Designing a nanobody against BrxF

A tyrosine in a loop of the target, with a glycine beside it and acidic residues nearby, offers a binder an aromatic ring to pack around. The target is BrxF, a P-loop-containing BREX-3 system protein from Bacillota, possibly a single domain of it. All structures and effects on binding here are a model's predictions, not measurements.

Target: MGKTIEYGNLIRHKNAISQLIIYWTRTENLPLRPVSISKILSEELQRISPRSRTMRLATCFQTVLAQYPDSVVIKDIDVMFNPAYQVDVLKILTEARKSKPYSVIWPGRYENGTLYYSEQGYQDYKAYEVKNYDITCVI

Starting nanobody: EVQLVESGGGLVQTGDSLRLSCAASGSDFSRYSAAWFRQAPGKQRELVARVDTDGSTYYADFAKVRFTISRDTAKQTVYLQMSSLRPEDTAVYYCAVKQGAIAYWGQGTQVTVSS

Backbone model:
Amino acid sequence: MGKTIEYGNLIRHKNAISQLIIYWTRTENLPLRPVSISKILSEELQRISPRSRTMRLATCFQTVLAQYPDSVVIKDIDVMFNPAYQVDVLKILTEARKSKPYSVIWPGRYENGTLYYSEQGYQDYKAYEVKNYDITCVI
Amino acid sequence: EVQLVESGGGLVQTGDSLRLSCAASGSDFSRYSAAWFRQAPGKQRELVARVDTDGSTYYADFAKVRFTISRDTAKQTVYLQMSSLRPEDTAVYYCAVKQGAIAYWGQGTQVTVSS
Repeated sequence: MGKTIEYGNLIRHKNAISQLIIYWTRTENLPLRPVSISKILSEELQRISPRSRTMRLATCFQTVLAQYPDSVVIKDIDVMFNPAYQVDVLKILTEARKSKPYSVIWPGRYENGTLYYSEQGYQDYKAYEVKNYDITCVI
Repeated sequence: EVQLVESGGGLVQTGDSLRLSCAASGSDFSRYSAAWFRQAPGKQRELVARVDTDGSTYYADFAKVRFTISRDTAKQTVYLQMSSLRPEDTAVYYCAVKQGAIAYWGQGTQVTVSS
């Protein structure tokens, strides 16, 4: 299911990877050229009543993603972690990968097989075990 | 990058008061939510109190009456005023600041409350 890979090994095998690629490592030193979706995704969500945003978040994300070329690397997905949505963000990301080849930069941290957003004690805290998702995490 | 240094911990007796300080450097402190956490031996780290960028505060149930979080933006410092201390408050207290997905932590300051 989910697995991890070092960046050097990813470059050799990238064309064979059908899973969603998630970058955690220090991406500022890598030639990724990511695009920020924070503004566009927020604007799409603002057109929807607050009560509908949870149900429509996945569709909004896919609509935004469709505006970019295949193989785009996106960043700044923080708006998806709004605690009011109560969604599985990784599931949304992996479902979108089934129809659109793209990669994402993780805004939080990775530790011992788990991707984290925020910290325990904050309302937006999330922990995702990599092995439970159809992803390749670059560490 | 933000660097945080806690101070003010120590050994006190039940019923005492103690004021913890956390000095921030490296970045504009006012852009971050600031918080105090604590971790007792063998337990998970838990939120004590938080002050958000708009000045609103939140307290854990055990802290609502006895503890006060405050922030001095000019000094880039956040404080935790603790009163009516109990042995159960014995822990390492950590200062944290957070913007979005990532929190920055201090090294912690030990508070020990004897009976």

Numbering runs sequentially along each chain, with no antibody scheme. The tyrosine is target Y122, initially contacted by binder F37, R50 and K98. Every substitution is in the binder, and each round is compared with the working design, the best so far.

Round 1 is A35Y+G100D. A35 in CDR1 grazes target Y122, and G100 in CDR3 grazes target D78, Y117, S118 and D124. The variant is predicted to bind worse. No reliable pose emerges; tyrosine may crowd the ring, or aspartate may repel the target's acids.

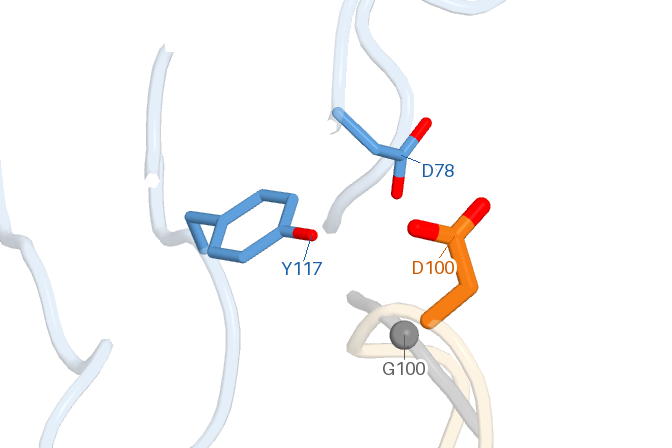
G100D overlaid on the earlier pose near D78 and Y117, with the old residue gray, the new one orange and the target blue. Dashes in these pictures mark polar contacts in a single prediction; some don't hold up in repeat predictions, and the text doesn't count them.

Round 2 is A35M+R50N+A101S. A35 and CDR2's R50 meet target Y122, while A101 lies against target P107 and Y117 and hydrogen-bonds to S118, backbone to backbone. The predicted outcome is a less stable complex. Its arrangement is uncertain, and no single substitution can be blamed.

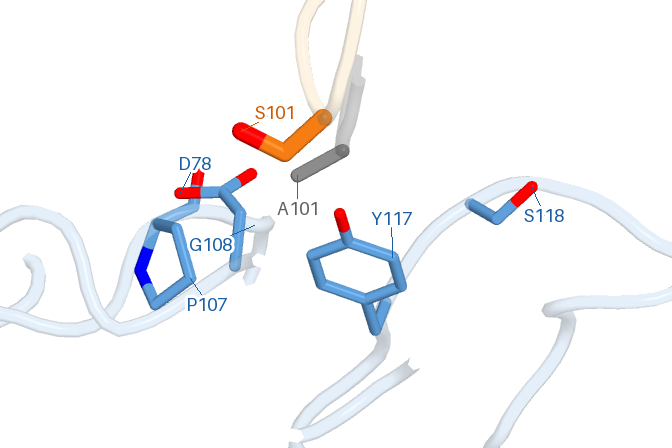
A101S overlaid on the earlier pose near target P107, Y117 and S118.

Round 3, A35E+A101L, replaces the alanines beside target Y122 and target P107 and Y117. In short, we expect worse binding. The binder finds no settled position, perhaps because one or both sites lack room.

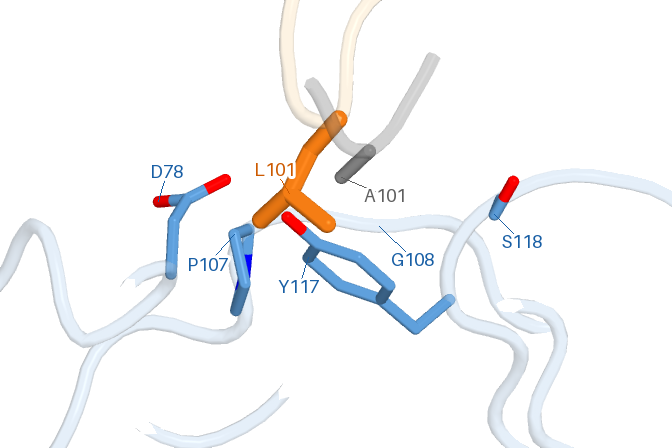
A101L overlaid on the earlier pose near target P107, Y117 and S118.

Round 4 is S33I+A34P+D52E. Only S33 reaches the target, brushing Y122. Predicted binding is improved, and this becomes the working design. I33 packs against Y122 and makes a backbone hydrogen bond to it, P34 brushes it, and E52 has no steady partner. Isoleucine plausibly covers the ring while proline stiffens CDR1, though their shares are unknown.

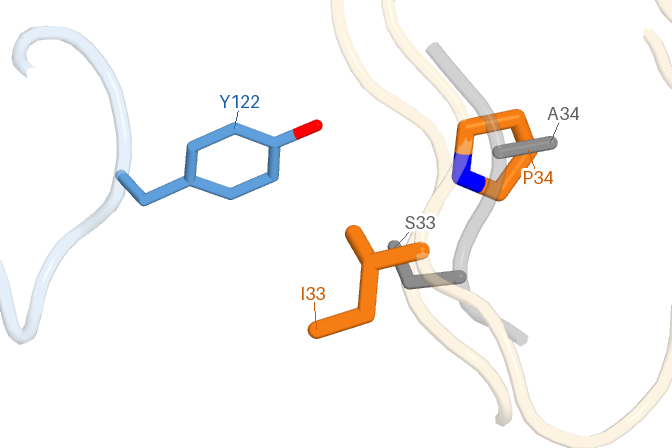
S33I and A34P beside target Y122.

Round 5 is R31L+I102L. R31 has no lasting contact, and I102 rests on target G108. The variant is predicted to bind better, and we keep both substitutions. L31 stays clear and L102 still rests on G108, so the contacts do not explain the gain.

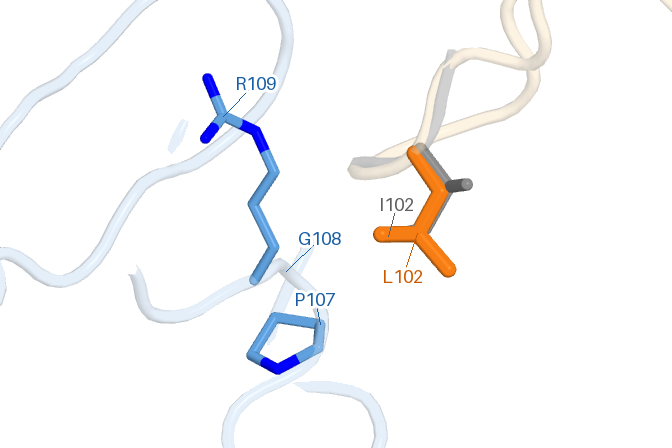
I102L near target P107, G108 and R109.

Round 6 is R50Q+A103N. R50 now hydrogen-bonds to the backbone of target G121 besides lying against Y122, and A103 packs on target E119. The computed outcome is a strongly destabilized complex. No dependable pose remains; glutamine may lack arginine's reach, or asparagine may fit poorly.

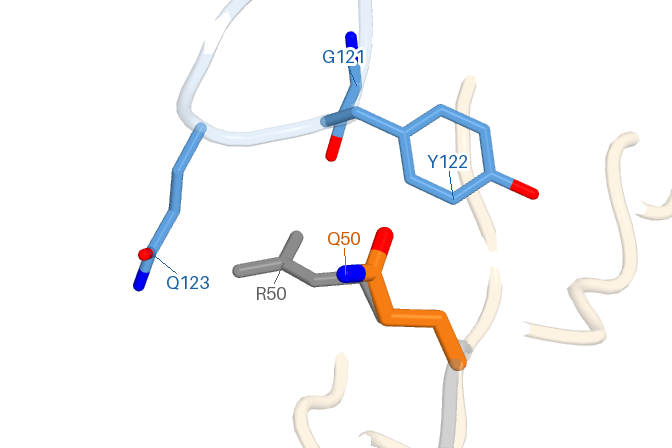
R50Q overlaid on the earlier pose near target G121, Y122 and Q123.

Round 7 is E52R+L102A. E52 just reaches target Q123, and L102 covers target G108. In brief, much worse binding is expected. The model cannot place the binder confidently. Alanine may leave G108 uncovered, or R52 may repel the binder's own R50.

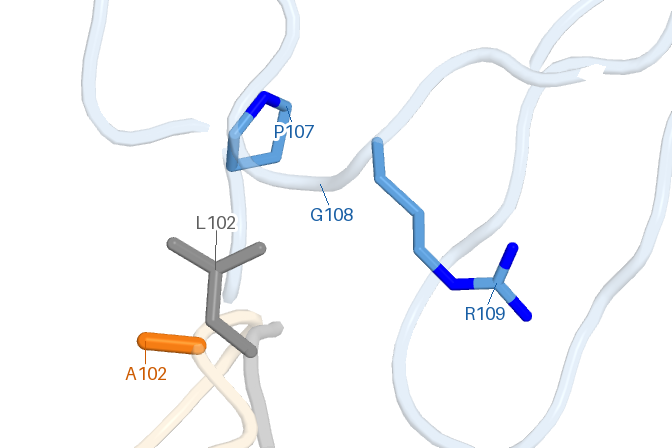
L102A overlaid on the earlier pose near target G108.

Round 8 is I33L+A96Q. I33 packs against target Y122, which A96 only skims. Predicted binding is severely impaired. The pose is unresolved, possibly because glutamine crowds the ring or leucine fits it less well.

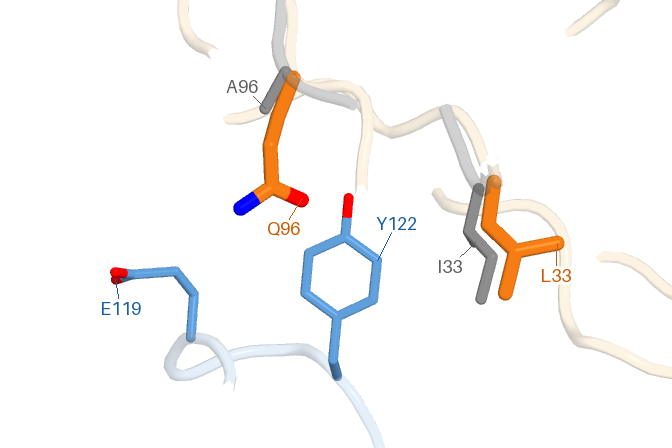
I33L and A96Q overlaid on the earlier pose near target E119 and Y122.

Round 9 is Q99R+G100L. Q99 has no steady partner, and G100 lightly touches target D78 and the surface around Y117. The variant is predicted to bind better and becomes the working design. R99 makes no lasting contact, but L100 packs on D78. Leucine may fill space left by glycine, although arginine's charge could also help near this acidic site.

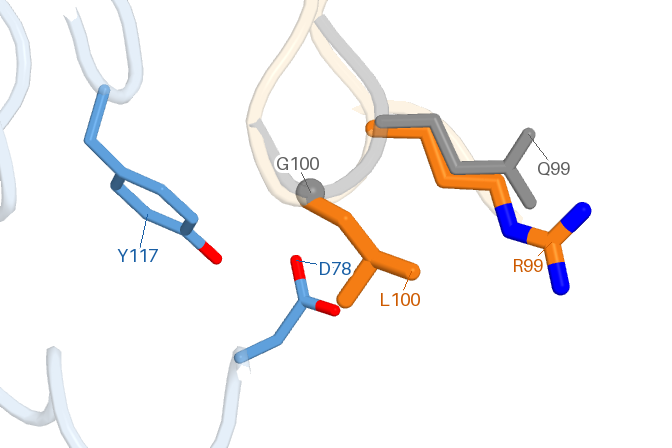
G100L and Q99R near target D78 and Y117.

Round 10 is D28S+I33E+L102I. D28 has no regular contact, I33 lies on target Y122, and L102 on target G108. The modelled result is a less stable complex. S28 stays clear and I102 still meets G108. E33 keeps the backbone hydrogen bond but loses the packing on Y122, a plausible cost.

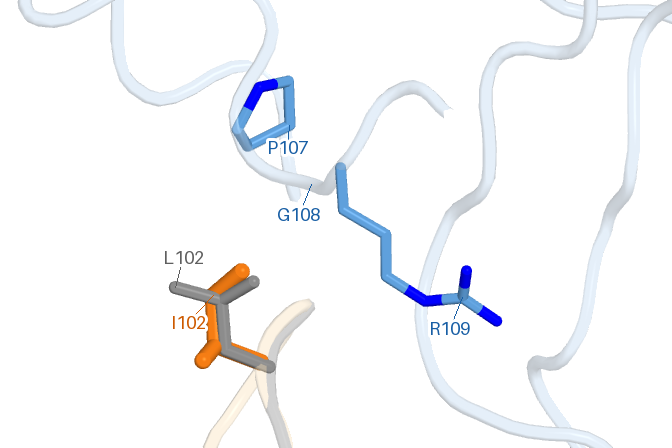
L102I near target P107, G108 and R109.

Round 11 is A35P+A103H. A35 now packs on target Y122, and A103 on target E119. The short version is far weaker predicted binding. No convincing pose appears; proline may distort the binder's strand, or histidine may be too large.

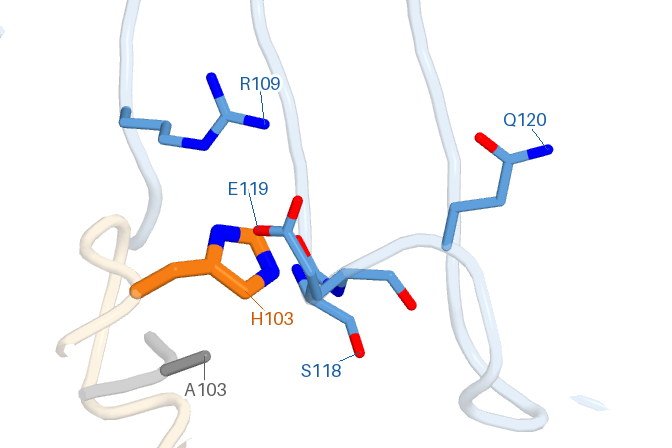
A103H overlaid on the earlier pose near target E119.

Round 12 is R50S+K98Q. R50 holds target G121 and Y122, while K98 lies along target S118 and Y122 and forms a salt bridge with D124. Binding is predicted to be greatly impaired. The placement becomes uncertain, plausibly because serine is too short and neutral glutamine cannot form the bridge.

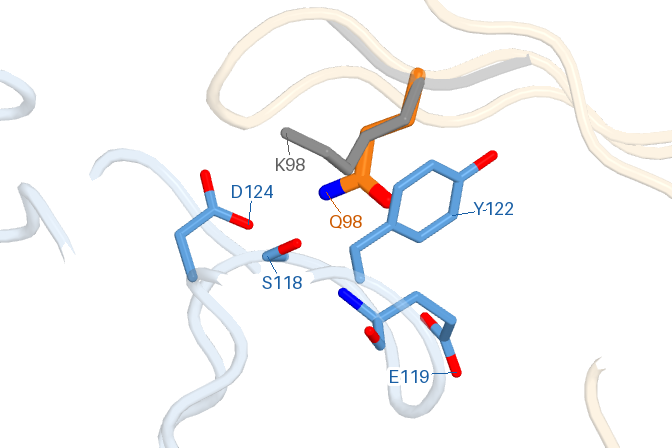
K98Q overlaid on the earlier pose near target S118, Y122 and D124.

Round 13, I33L+L102I, swaps isomers at the contacts with target Y122 and G108. The variant is predicted to bind worse. I102 still meets G108, and L33 retains the backbone bond without the ring packing, suggesting that branching matters. Since a pose survives with L33 here, A96Q becomes the likelier culprit in round 8.

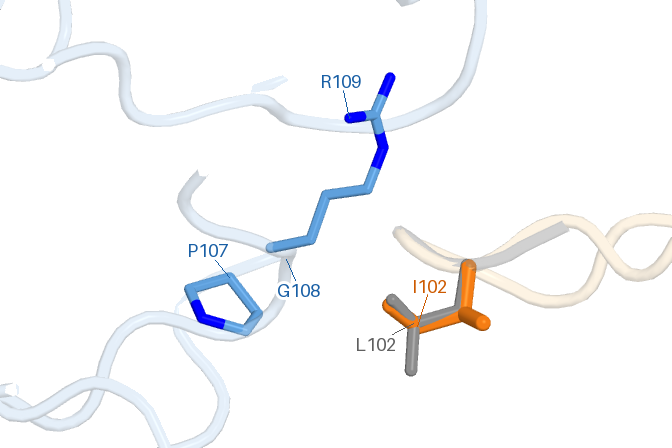
L102I beside target G108 and its neighbours P107 and R109.

Round 14 is P34K+A101P. P34 brushes target Y122, and A101 shares its backbone bond with target S118. The predicted outcome is a much less stable complex. No trustworthy pose results. Proline has no amide hydrogen and may disrupt that pairing, while K34 may loosen CDR1.

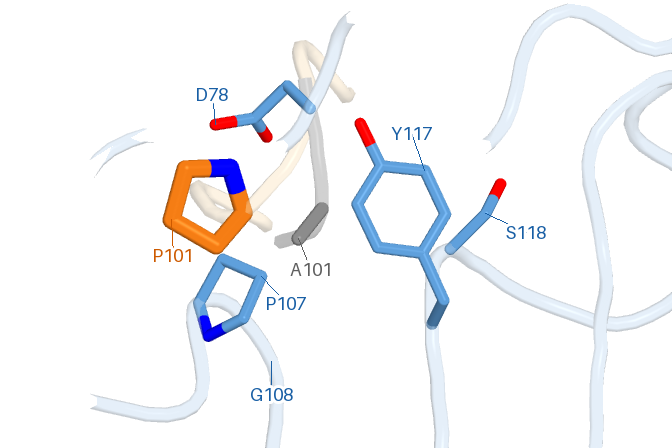
A101P overlaid on the earlier pose near target P107, Y117 and S118.

Round 15 is A35I+L100F+A101Y. The old residues pack on target Y122, on D78, and on P107 and Y117, respectively. In short, we expect far worse binding. The binder has no clear placement, and with every side chain enlarged, crowding is a reasonable guess.

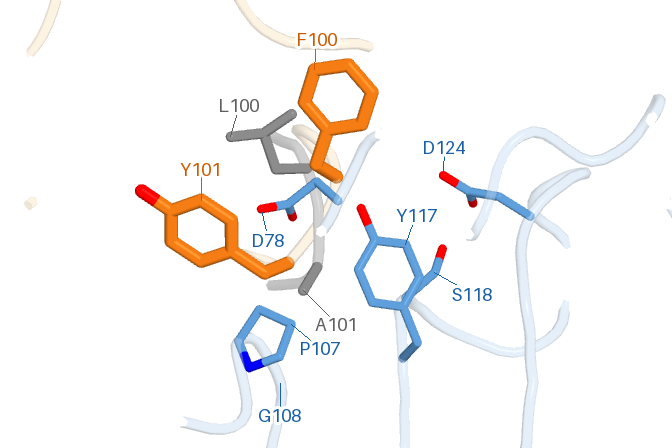
A101Y and L100F overlaid on the earlier pose near target D78, P107 and Y117.

Round 16 is I33M+A101Y, changing the contacts with target Y122 and with target P107, Y117 and S118. Modelled binding is badly impaired. The pose is in doubt. Position 33 has accepted other residues without losing the pose, so suspicion falls on the bulky tyrosine.

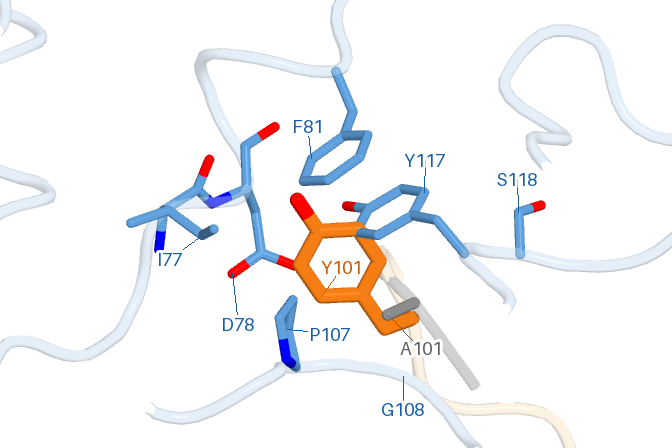
A101Y overlaid on the earlier pose near target F81, P107 and Y117.

Round 17 is R50F+K98F. Both old residues flank target Y122, R50 bonding to target G121 and K98 to target D124. The variant is predicted to bind far worse. The binder shifts, with F50 against target V35, P69 and V72, and F98 against target Y68 and P69. Phenylalanine can make neither polar bond, and the new hydrophobic contacts apparently do not compensate.

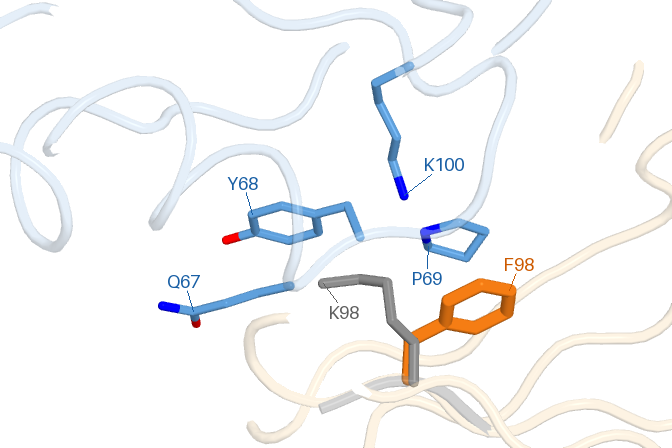
K98F, with the old binder overlaid on the new pose, near target Y68 and P69.

Round 18 is P34L+K98G+A103N. P34 skims target Y122, K98 bridges to target D124, and A103 meets target E119. The computed outcome is a greatly destabilized complex. No pose is well supported. Glycine removes both lysine's charge and its packing, though the other substitutions may contribute.

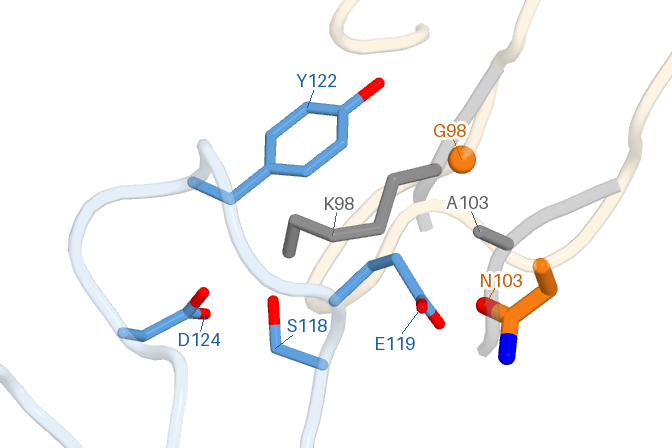
A103N and K98G overlaid on the earlier pose near target E119, Y122 and D124.

The best design is that of round 9, carrying R31L+S33I+A34P+D52E+Q99R+G100L+I102L. It has a confidently modelled interface and is predicted to bind far better than the start.

Final nanobody: EVQLVESGGGLVQTGDSLRLSCAASGSDFSLYIPAWFRQAPGKQRELVARVETDGSTYYADFAKVRFTISRDTAKQTVYLQMSSLRPEDTAVYYCAVKRLALAYWGQGTQVTVSS

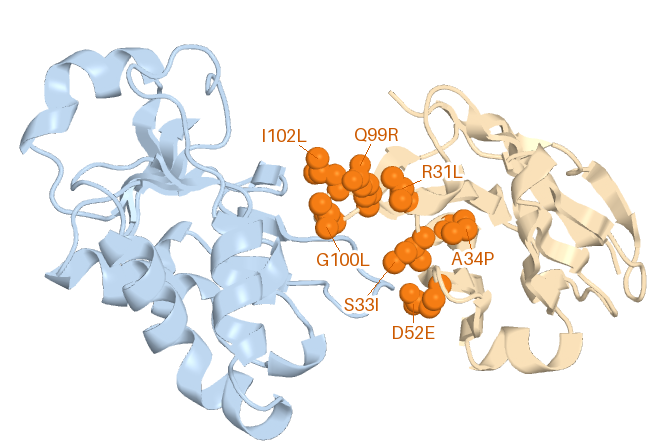
The final complex, target pale blue and binder pale orange, with side chains that differ from the start as orange spheres.

The predictions favor a binder that surrounds target Y122 with β-branched I33, small A35 and aromatic F37, while L47 rests on target G121. They favor long, positive side chains at 50 and 98: arginine to bond with the backbone of target G121, and lysine to pair with target D124. Along CDR3, they favor leucine at 100 against target D78, alanine at 101 against target P107 and Y117 with its backbone bonded to S118, leucine at 102 over target G108, and alanine at 103 joining W105 at target E119.

The predictions argue against replacing alanines 35, 96, 101 and 103 with anything bulkier, removing the charges at 50 and 98, shrinking 102, or putting an acid at 33 or 100. Because substitutions always came in groups, these preferences are inferred from combinations, and each would need its own test.